User: The target is a tail fiber protein: MPIPGSGAISFAALRNEFGGGNPVYISDYFRGGPRVPNTGTNAGVPTGGILYLSNFRNASAATPFTFSMSPSYLTGSWAQSTQGTVSRGSTGSFSGGTGNYSITNAVVTSGQATVSRNGNNVTVSATGRNTSRIGTVQVTATDGVTTLTANINYEYSFGTPL
The starting binder is: MSNFKKNKKNFEKLRKLVNDFLKEKGLREKLPVFINRVIIEENGEPKYIISVLVFRAEDQTLLLKQFFDDDDLKDEESVKELLEIIKEKLEKLQ

Folding the sequences together gives this model.
Amino acid sequence: MPIPGSGAISFAALRNEFGGGNPVYISDYFRGGPRVPNTGTNAGVPTGGILYLSNFRNASAATPFTFSMSPSYLTGSWAQSTQGTVSRGSTGSFSGGTGNYSITNAVVTSGQATVSRNGNNVTVSATGRNTSRIGTVQVTATDGVTTLTANINYEYSFGTPL
Amino acid sequence: MSNFKKNKKNFEKLRKLVNDFLKEKGLREKLPVFINRVIIEENGEPKYIISVLVFRAEDQTLLLKQFFDDDDLKDEESVKELLEIIKEKLEKLQ
Repeated sequence: MPIPGSGAISFAALRNEFGGGNPVYISDYFRGGPRVPNTGTNAGVPTGGILYLSNFRNASAATPFTFSMSPSYLTGSWAQSTQGTVSRGSTGSFSGGTGNYSITNAVVTSGQATVSRNGNNVTVSATGRNTSRIGTVQVTATDGVTTLTANINYEYSFGTPL
Repeated sequence: MSNFKKNKKNFEKLRKLVNDFLKEKGLREKLPVFINRVIIEENGEPKYIISVLVFRAEDQTLLLKQFFDDDDLKDEESVKELLEIIKEKLEKLQ
């Protein structure tokens, strides 16, 4: 639980959020030290000097939630003049935040393809004949508190090459 | 779809000229080049484009992508301009 934005703050609250023993070694709680991550959320916590308990208002042990799809560019070809299907996968990578991650949506935002999900894996499939299937899939993920999006670009070709 | 059928002859001419260029430069067997006519949706309306994509055969890495408006196939001057753009980009893949 993040440190409250108002009211009394106790050493127990610091210990519960950031860890540490009893007694608390207050020098462990400088921003960027062993207990308090150096994040924008914790900008109120000094990196040295005098620490006041009020410096920890809204502070959190959480690191920033990040989300990306890898690879973000899906390419492939069906090098025949018959109708074919190209399918390629991308995997979600996460860090920070609450640590409880999920992909909640994946939709084709442009082009002609289908998309499916299995856990953190997203598969973009297209069928064609003597054409190209080009577009974007937008993937949505959350850590339960914050929602982020990432794009997958797909570029598939169908047909006999020159 | 208005000019799509009309431009088919010039599309095939563009493909032939690019193929001739690849043969001239000894690239045909090294660079699988895909030139296709494609219908995409833009702002809810169909748009006809030409895609030029080149993939590395071994791992399907995309080496080149270039798009043109299909309407650029309506006359010989525009076809010549497209050809020169394609040649320049293919030479950079060397």

Reply: All structures and binding effects here are computed predictions, not measurements.

User: Assume F34→L is introduced into the binder. Is binding predicted to drop?

Reply: Yes, it is predicted to drop. F34, on the binder's first strand, lies against target S77, A79, S157, G159 and P161. With leucine, no reliable binding arrangement emerges. Leucine is still hydrophobic, so the ring's broad, flat surface probably matters. The starting design remains the parent, the best so far and the basis for the next round.

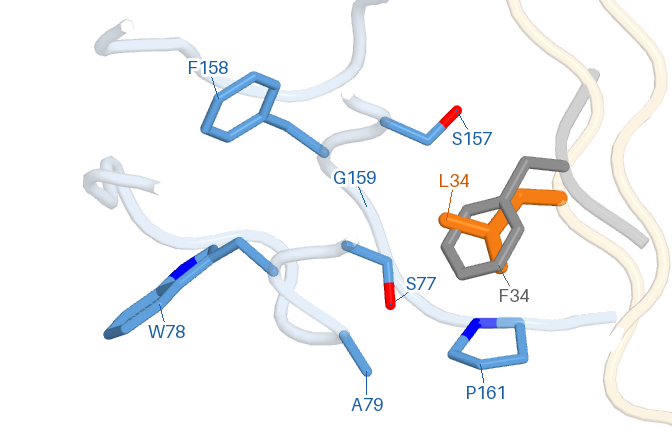
F34→L near target S77, A79, S157 and P161, with the old side chain gray, the new one orange and target residues blue. Throughout, dashed lines are the polar contacts of just the one model drawn; the discussion ignores those that don't recur across predictions.

User: Does R28→Y/N36→V tend to improve or spoil binding?

Reply: It tends to spoil predicted binding, so the parent stays. Binder loop residue R28 only grazes target L162, whereas N36, on the first strand, hydrogen-bonds to target S132 and the backbone of T131 and F158. Valine's side chain cannot make those bonds, which may be why this variant has no clear placement, but the two substitutions' effects cannot be separated.

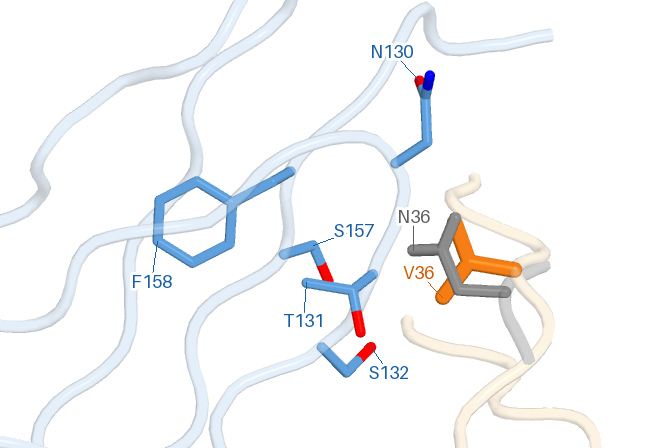
N36→V beside target T131, S132 and F158.

User: Would L62→D disrupt binding?

Reply: Yes, modelled binding is disrupted, and L62 is kept. This binder loop leucine rests on target T75, while the aspartate variant's position is uncertain. A short, charged side chain is probably a poor cover for threonine's methyl group.

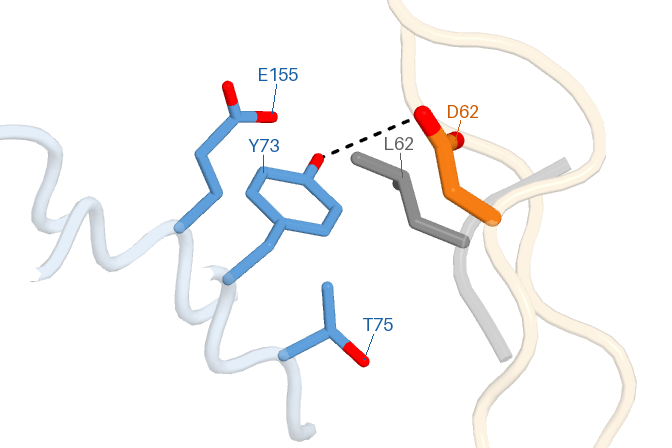
L62→D with target Y73, T75 and E155.

User: Characterise the effect of V38→N on binding.

Reply: Unfavourable: predicted binding suffers, so V38 stays. From the binder's first strand it fits against target S132, and with asparagine the complex is poorly defined. Although serine is polar, valine's compact shape and preference for strands may count for more than a possible hydrogen bond.

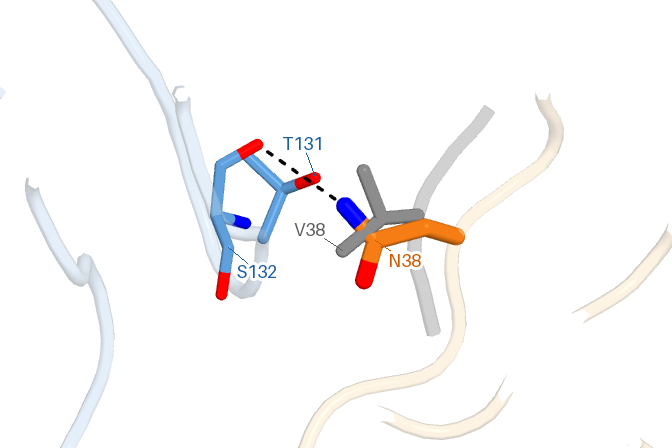
V38→N next to target T131 and S132.

User: Tell me if R15→Y compromises binding.

Reply: Yes, computed binding is compromised, and the parent is unchanged. R15, in the binder's first helix, joins V18, L22, V33 and I35 around target L162. The tyrosine variant gives no dependable contacts to compare. Arginine's flexible stem may fit around that leucine in a way a rigid ring cannot.

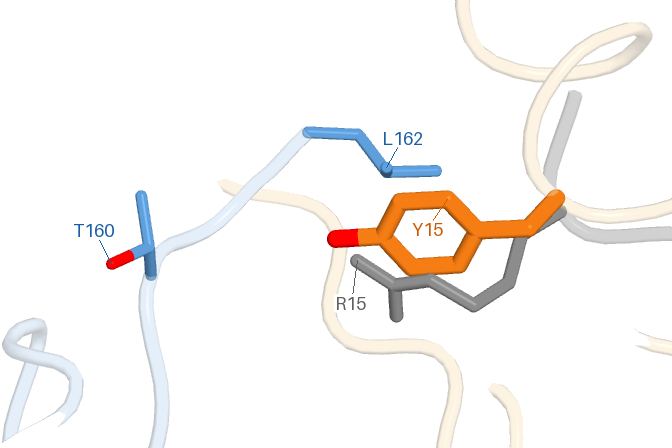
R15→Y near target T160 and L162.

User: Does F34→E/Q60→N undermine what the parent already does well?

Reply: Yes, it is predicted to undermine it, and neither substitution is kept. Glutamate puts a charge where binder F34 covers the target patch around A79 and P161. Asparagine shortens binder loop residue Q60, which hydrogen-bonds to target S77 and, through the backbone, T75. The variant cannot be placed reliably. The first round makes loss of the ring a plausible cause, though either change could contribute.

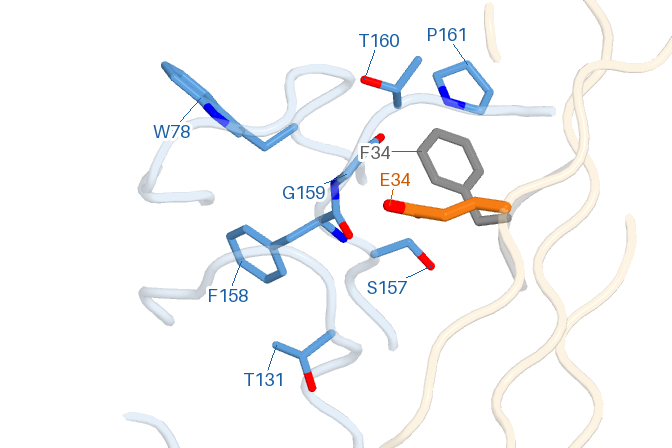
F34→E, overlaid on the parent's pose, with target S157, G159 and P161.

User: Assume N36→L is introduced. Is binding predicted to drop?

Reply: Yes, it is predicted to drop, so N36 remains. Leucine is about the size of asparagine, but lacks the amide that bonds to target T131, S132 and F158. No convincing complex results, suggesting that filling the space does not replace those polar contacts.

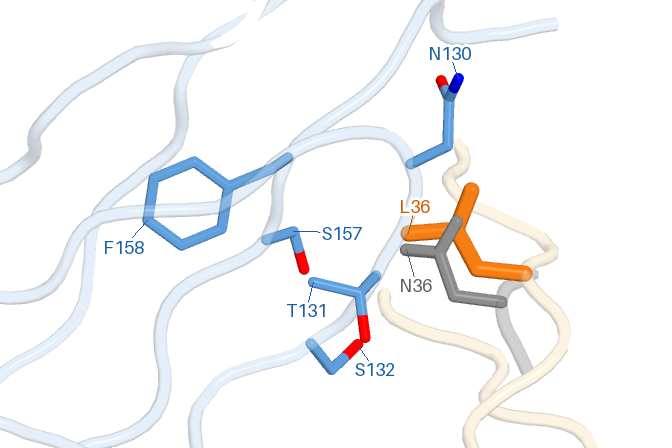
N36→L alongside target T131, S132 and F158.

User: Let me know whether R28→A tends to improve or spoil binding.

Reply: It seems to do neither in the predictions, and the parent keeps R28. Both arginine and alanine merely brush target L162 from this binder loop, so the long side chain appears to add little in this design.

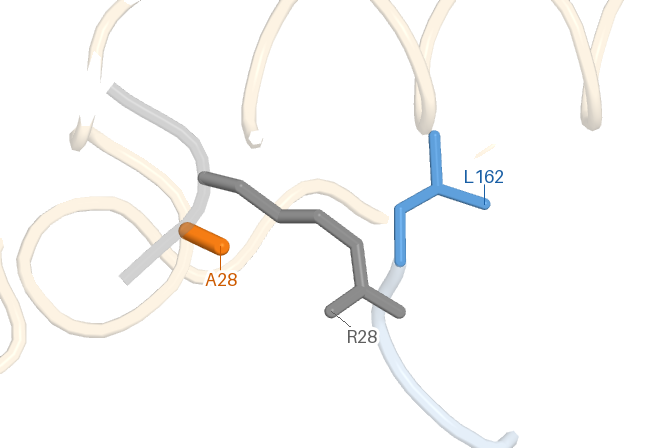
R28→A with target L162.

User: Would S51→Q disrupt binding?

Reply: Yes, binding is expected to be disrupted, and serine is retained. S51, on the binder's second strand, hydrogen-bonds to target S132. Glutamine can also form hydrogen bonds, but may be too long for the space. The variant's placement is too uncertain to confirm that.

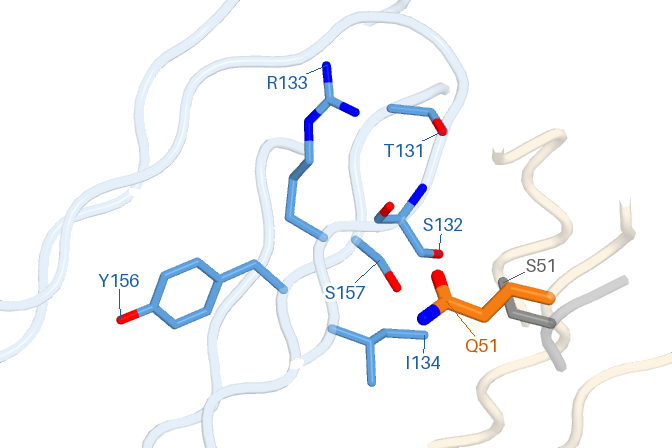
S51→Q, overlaid on the parent's pose, with target S132, I134 and S157.

User: Characterise the effect of N19→K on binding.

Reply: Favourable: predicted binding improves. N19, in the binder's first helix, hardly reaches target L162, whereas lysine lies against it. Its longer hydrocarbon stem probably helps enclose the leucine while leaving the charged tip free to meet water. This variant becomes the parent.

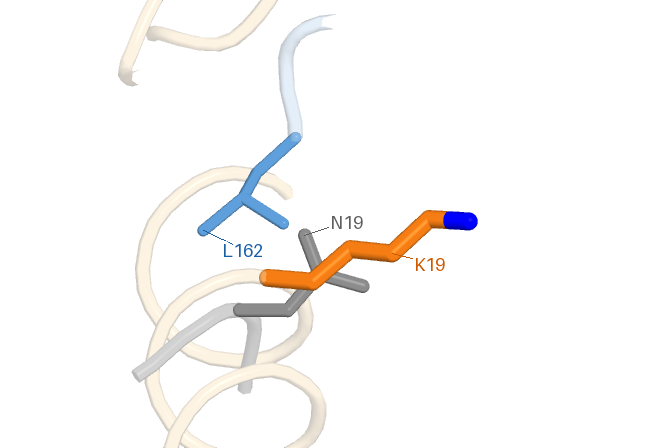
N19→K beside target L162.

User: Tell me if P32→W/K65→R compromises binding.

Reply: It doesn't; it strengthens modelled binding. On the binder's first strand, P32 touches only target P161, while the broader tryptophan also covers A79. On the third strand, R65 keeps lysine's packing and salt bridge with target E155 and adds contact with Y73. Binder N36 loses its hydrogen bond to the target F158 backbone. The added packing plausibly outweighs that loss, though neither substitution can be credited alone. Both join K19 in the new parent.

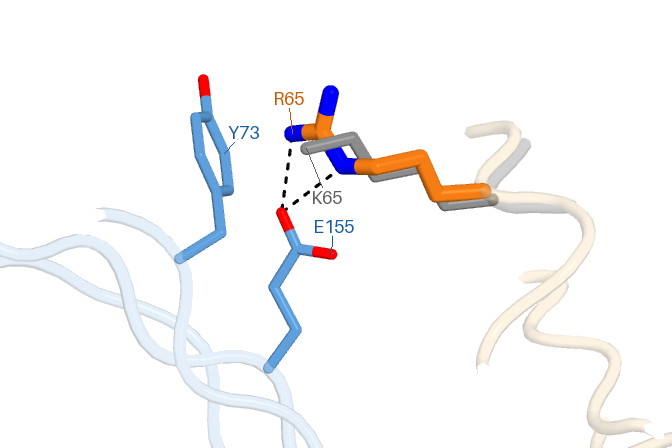
K65→R with target Y73 and E155.

User: Does I40→V undermine what the parent already does well?

Reply: No, it is predicted to keep pace. Neither residue at this position on the binder's first strand makes a consistent target contact, which may be why trimming a methyl group matters little. The parent retains I40.

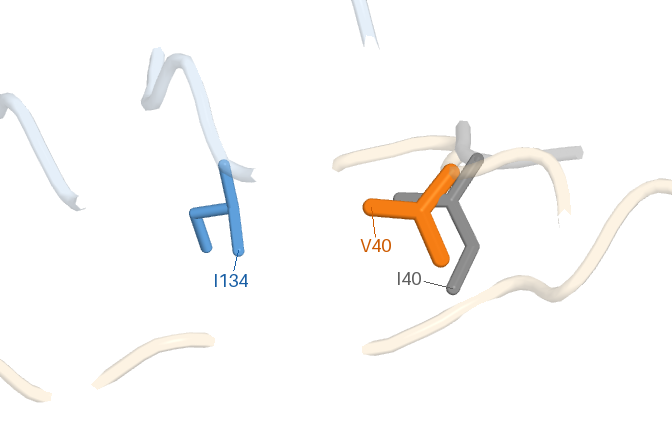
I40→V near target I134.

User: Assume F67→R is introduced. Is binding predicted to drop?

Reply: No, it is predicted to rise by a large margin. F67, on the binder's third strand, leans on target I134. Arginine instead hydrogen-bonds to target Y73 and forms a salt bridge with E155.

The neighbouring contacts shift too. Binder I40 now meets target I134, and binder S51 switches its hydrogen bond from target S132 to E155. Binder R65 loses its salt bridge to E155, and binder F34 loses a contact with target F158. The gain probably comes from a better polar network around E155 and Y73, with I40 taking over the hydrophobic contact. This variant is the new parent.

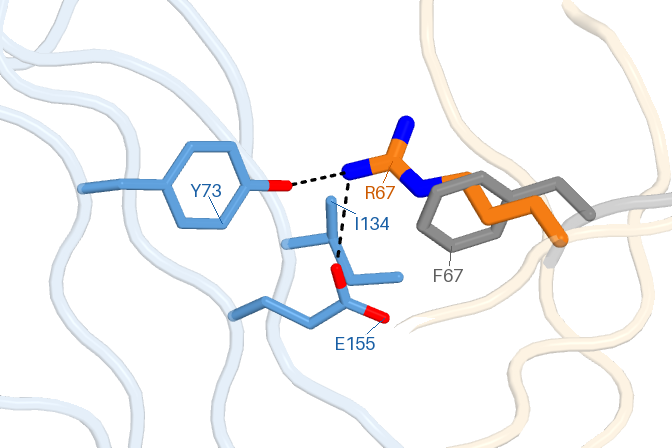
F67→R among target Y73, I134 and E155.

User: Does F34→E/N36→E tend to improve or spoil binding?

Reply: It spoils predicted binding severely, so the parent stands. The binder's first strand gives up both the ring covering target S77, A79, S157 and P161 and the amide bonding to T131 and S132. No trustworthy arrangement remains. Burying two nearby negative charges is probably costly, although this round does not show each one's share.

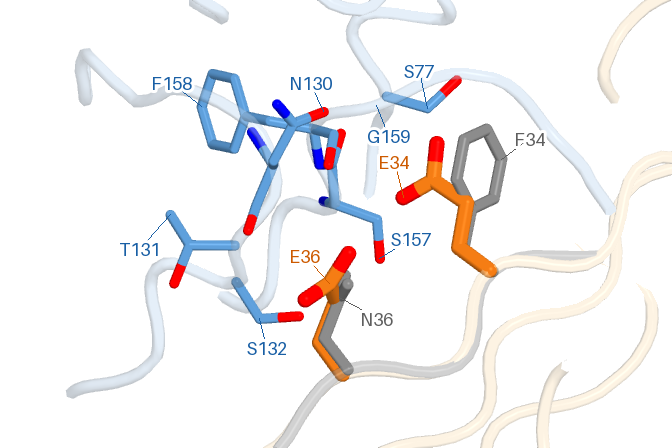
F34→E/N36→E, overlaid on the parent's pose, with target S77, T131, S132 and S157.

User: Would N36→E alone disrupt binding?

Reply: Yes, computed binding is disrupted, though less than with the pair, and N36 is kept. Glutamate still touches target T131 but loses the hydrogen bonds to its backbone and to S132. Binder V38 gains contact with target I134, while binder R65 loses its packing against E155. Like valine and leucine, charged glutamate has no side-chain hydrogen-bond donor, which may be what this position needs. The milder loss also suggests that F34→E adds harm of its own in the pair.

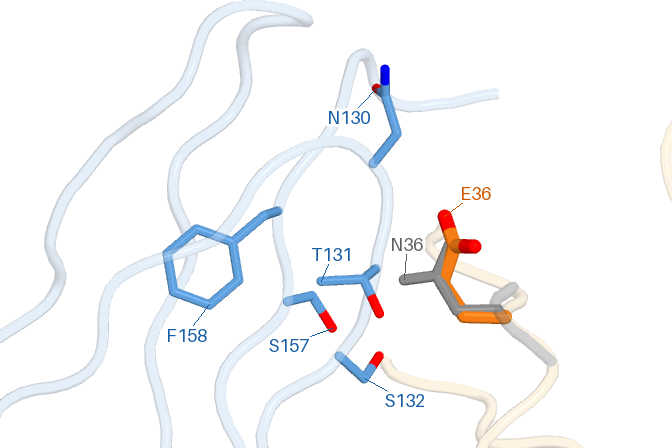
N36→E next to target T131, S132 and F158.

User: Which design comes out best overall?

Reply: The one carrying N19→K/P32→W/K65→R/F67→R, which is predicted to bind far better than the start and has a confidently modelled interface.

Its sequence is: MSNFKKNKKNFEKLRKLVKDFLKEKGLREKLWVFINRVIIEENGEPKYIISVLVFRAEDQTLLLRQRFDDDDLKDEESVKELLEIIKEKLEKLQ

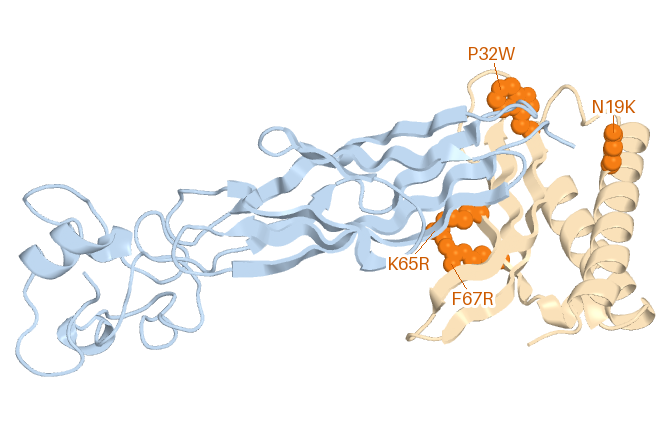
The whole final complex, with the target pale blue, the binder pale orange and side chains that differ from the start as orange spheres.

User: What does this target want from a binder?

Reply: The predictions favour a hydrocarbon enclosure for target L162, made from binder V18, L22, V33 and I35 and the long side chains of R15 and K19. Binder V33 also pairs with the backbone of L162. R28 bonds to that backbone in the final design, although alanine does about as well there in the starting one.

Across the target's A79 and P161 patch, they favour broad aromatic rings: binder F34, and possibly W32, which is only assessed together with R65. Binder F55 covers target G76 and S77, while nonpolar V38, I40 and L62 meet target S132, I134 and T75, respectively.

At the polar sites, they favour hydrogen-bond donors of suitable length. Binder N36 serves target T131 and S132, small S51 bonds to target E155, and R65 and R67 engage target Y73 and E155. Arginine at 67 gives the largest predicted gain from a single substitution.

The predictions argue against removing the ring at binder position 34, placing hydrophobic or acidic residues at 36, lengthening 51 to glutamine, putting tyrosine at 15, or trading the nonpolar side chains at 38 and 62 for asparagine and aspartate.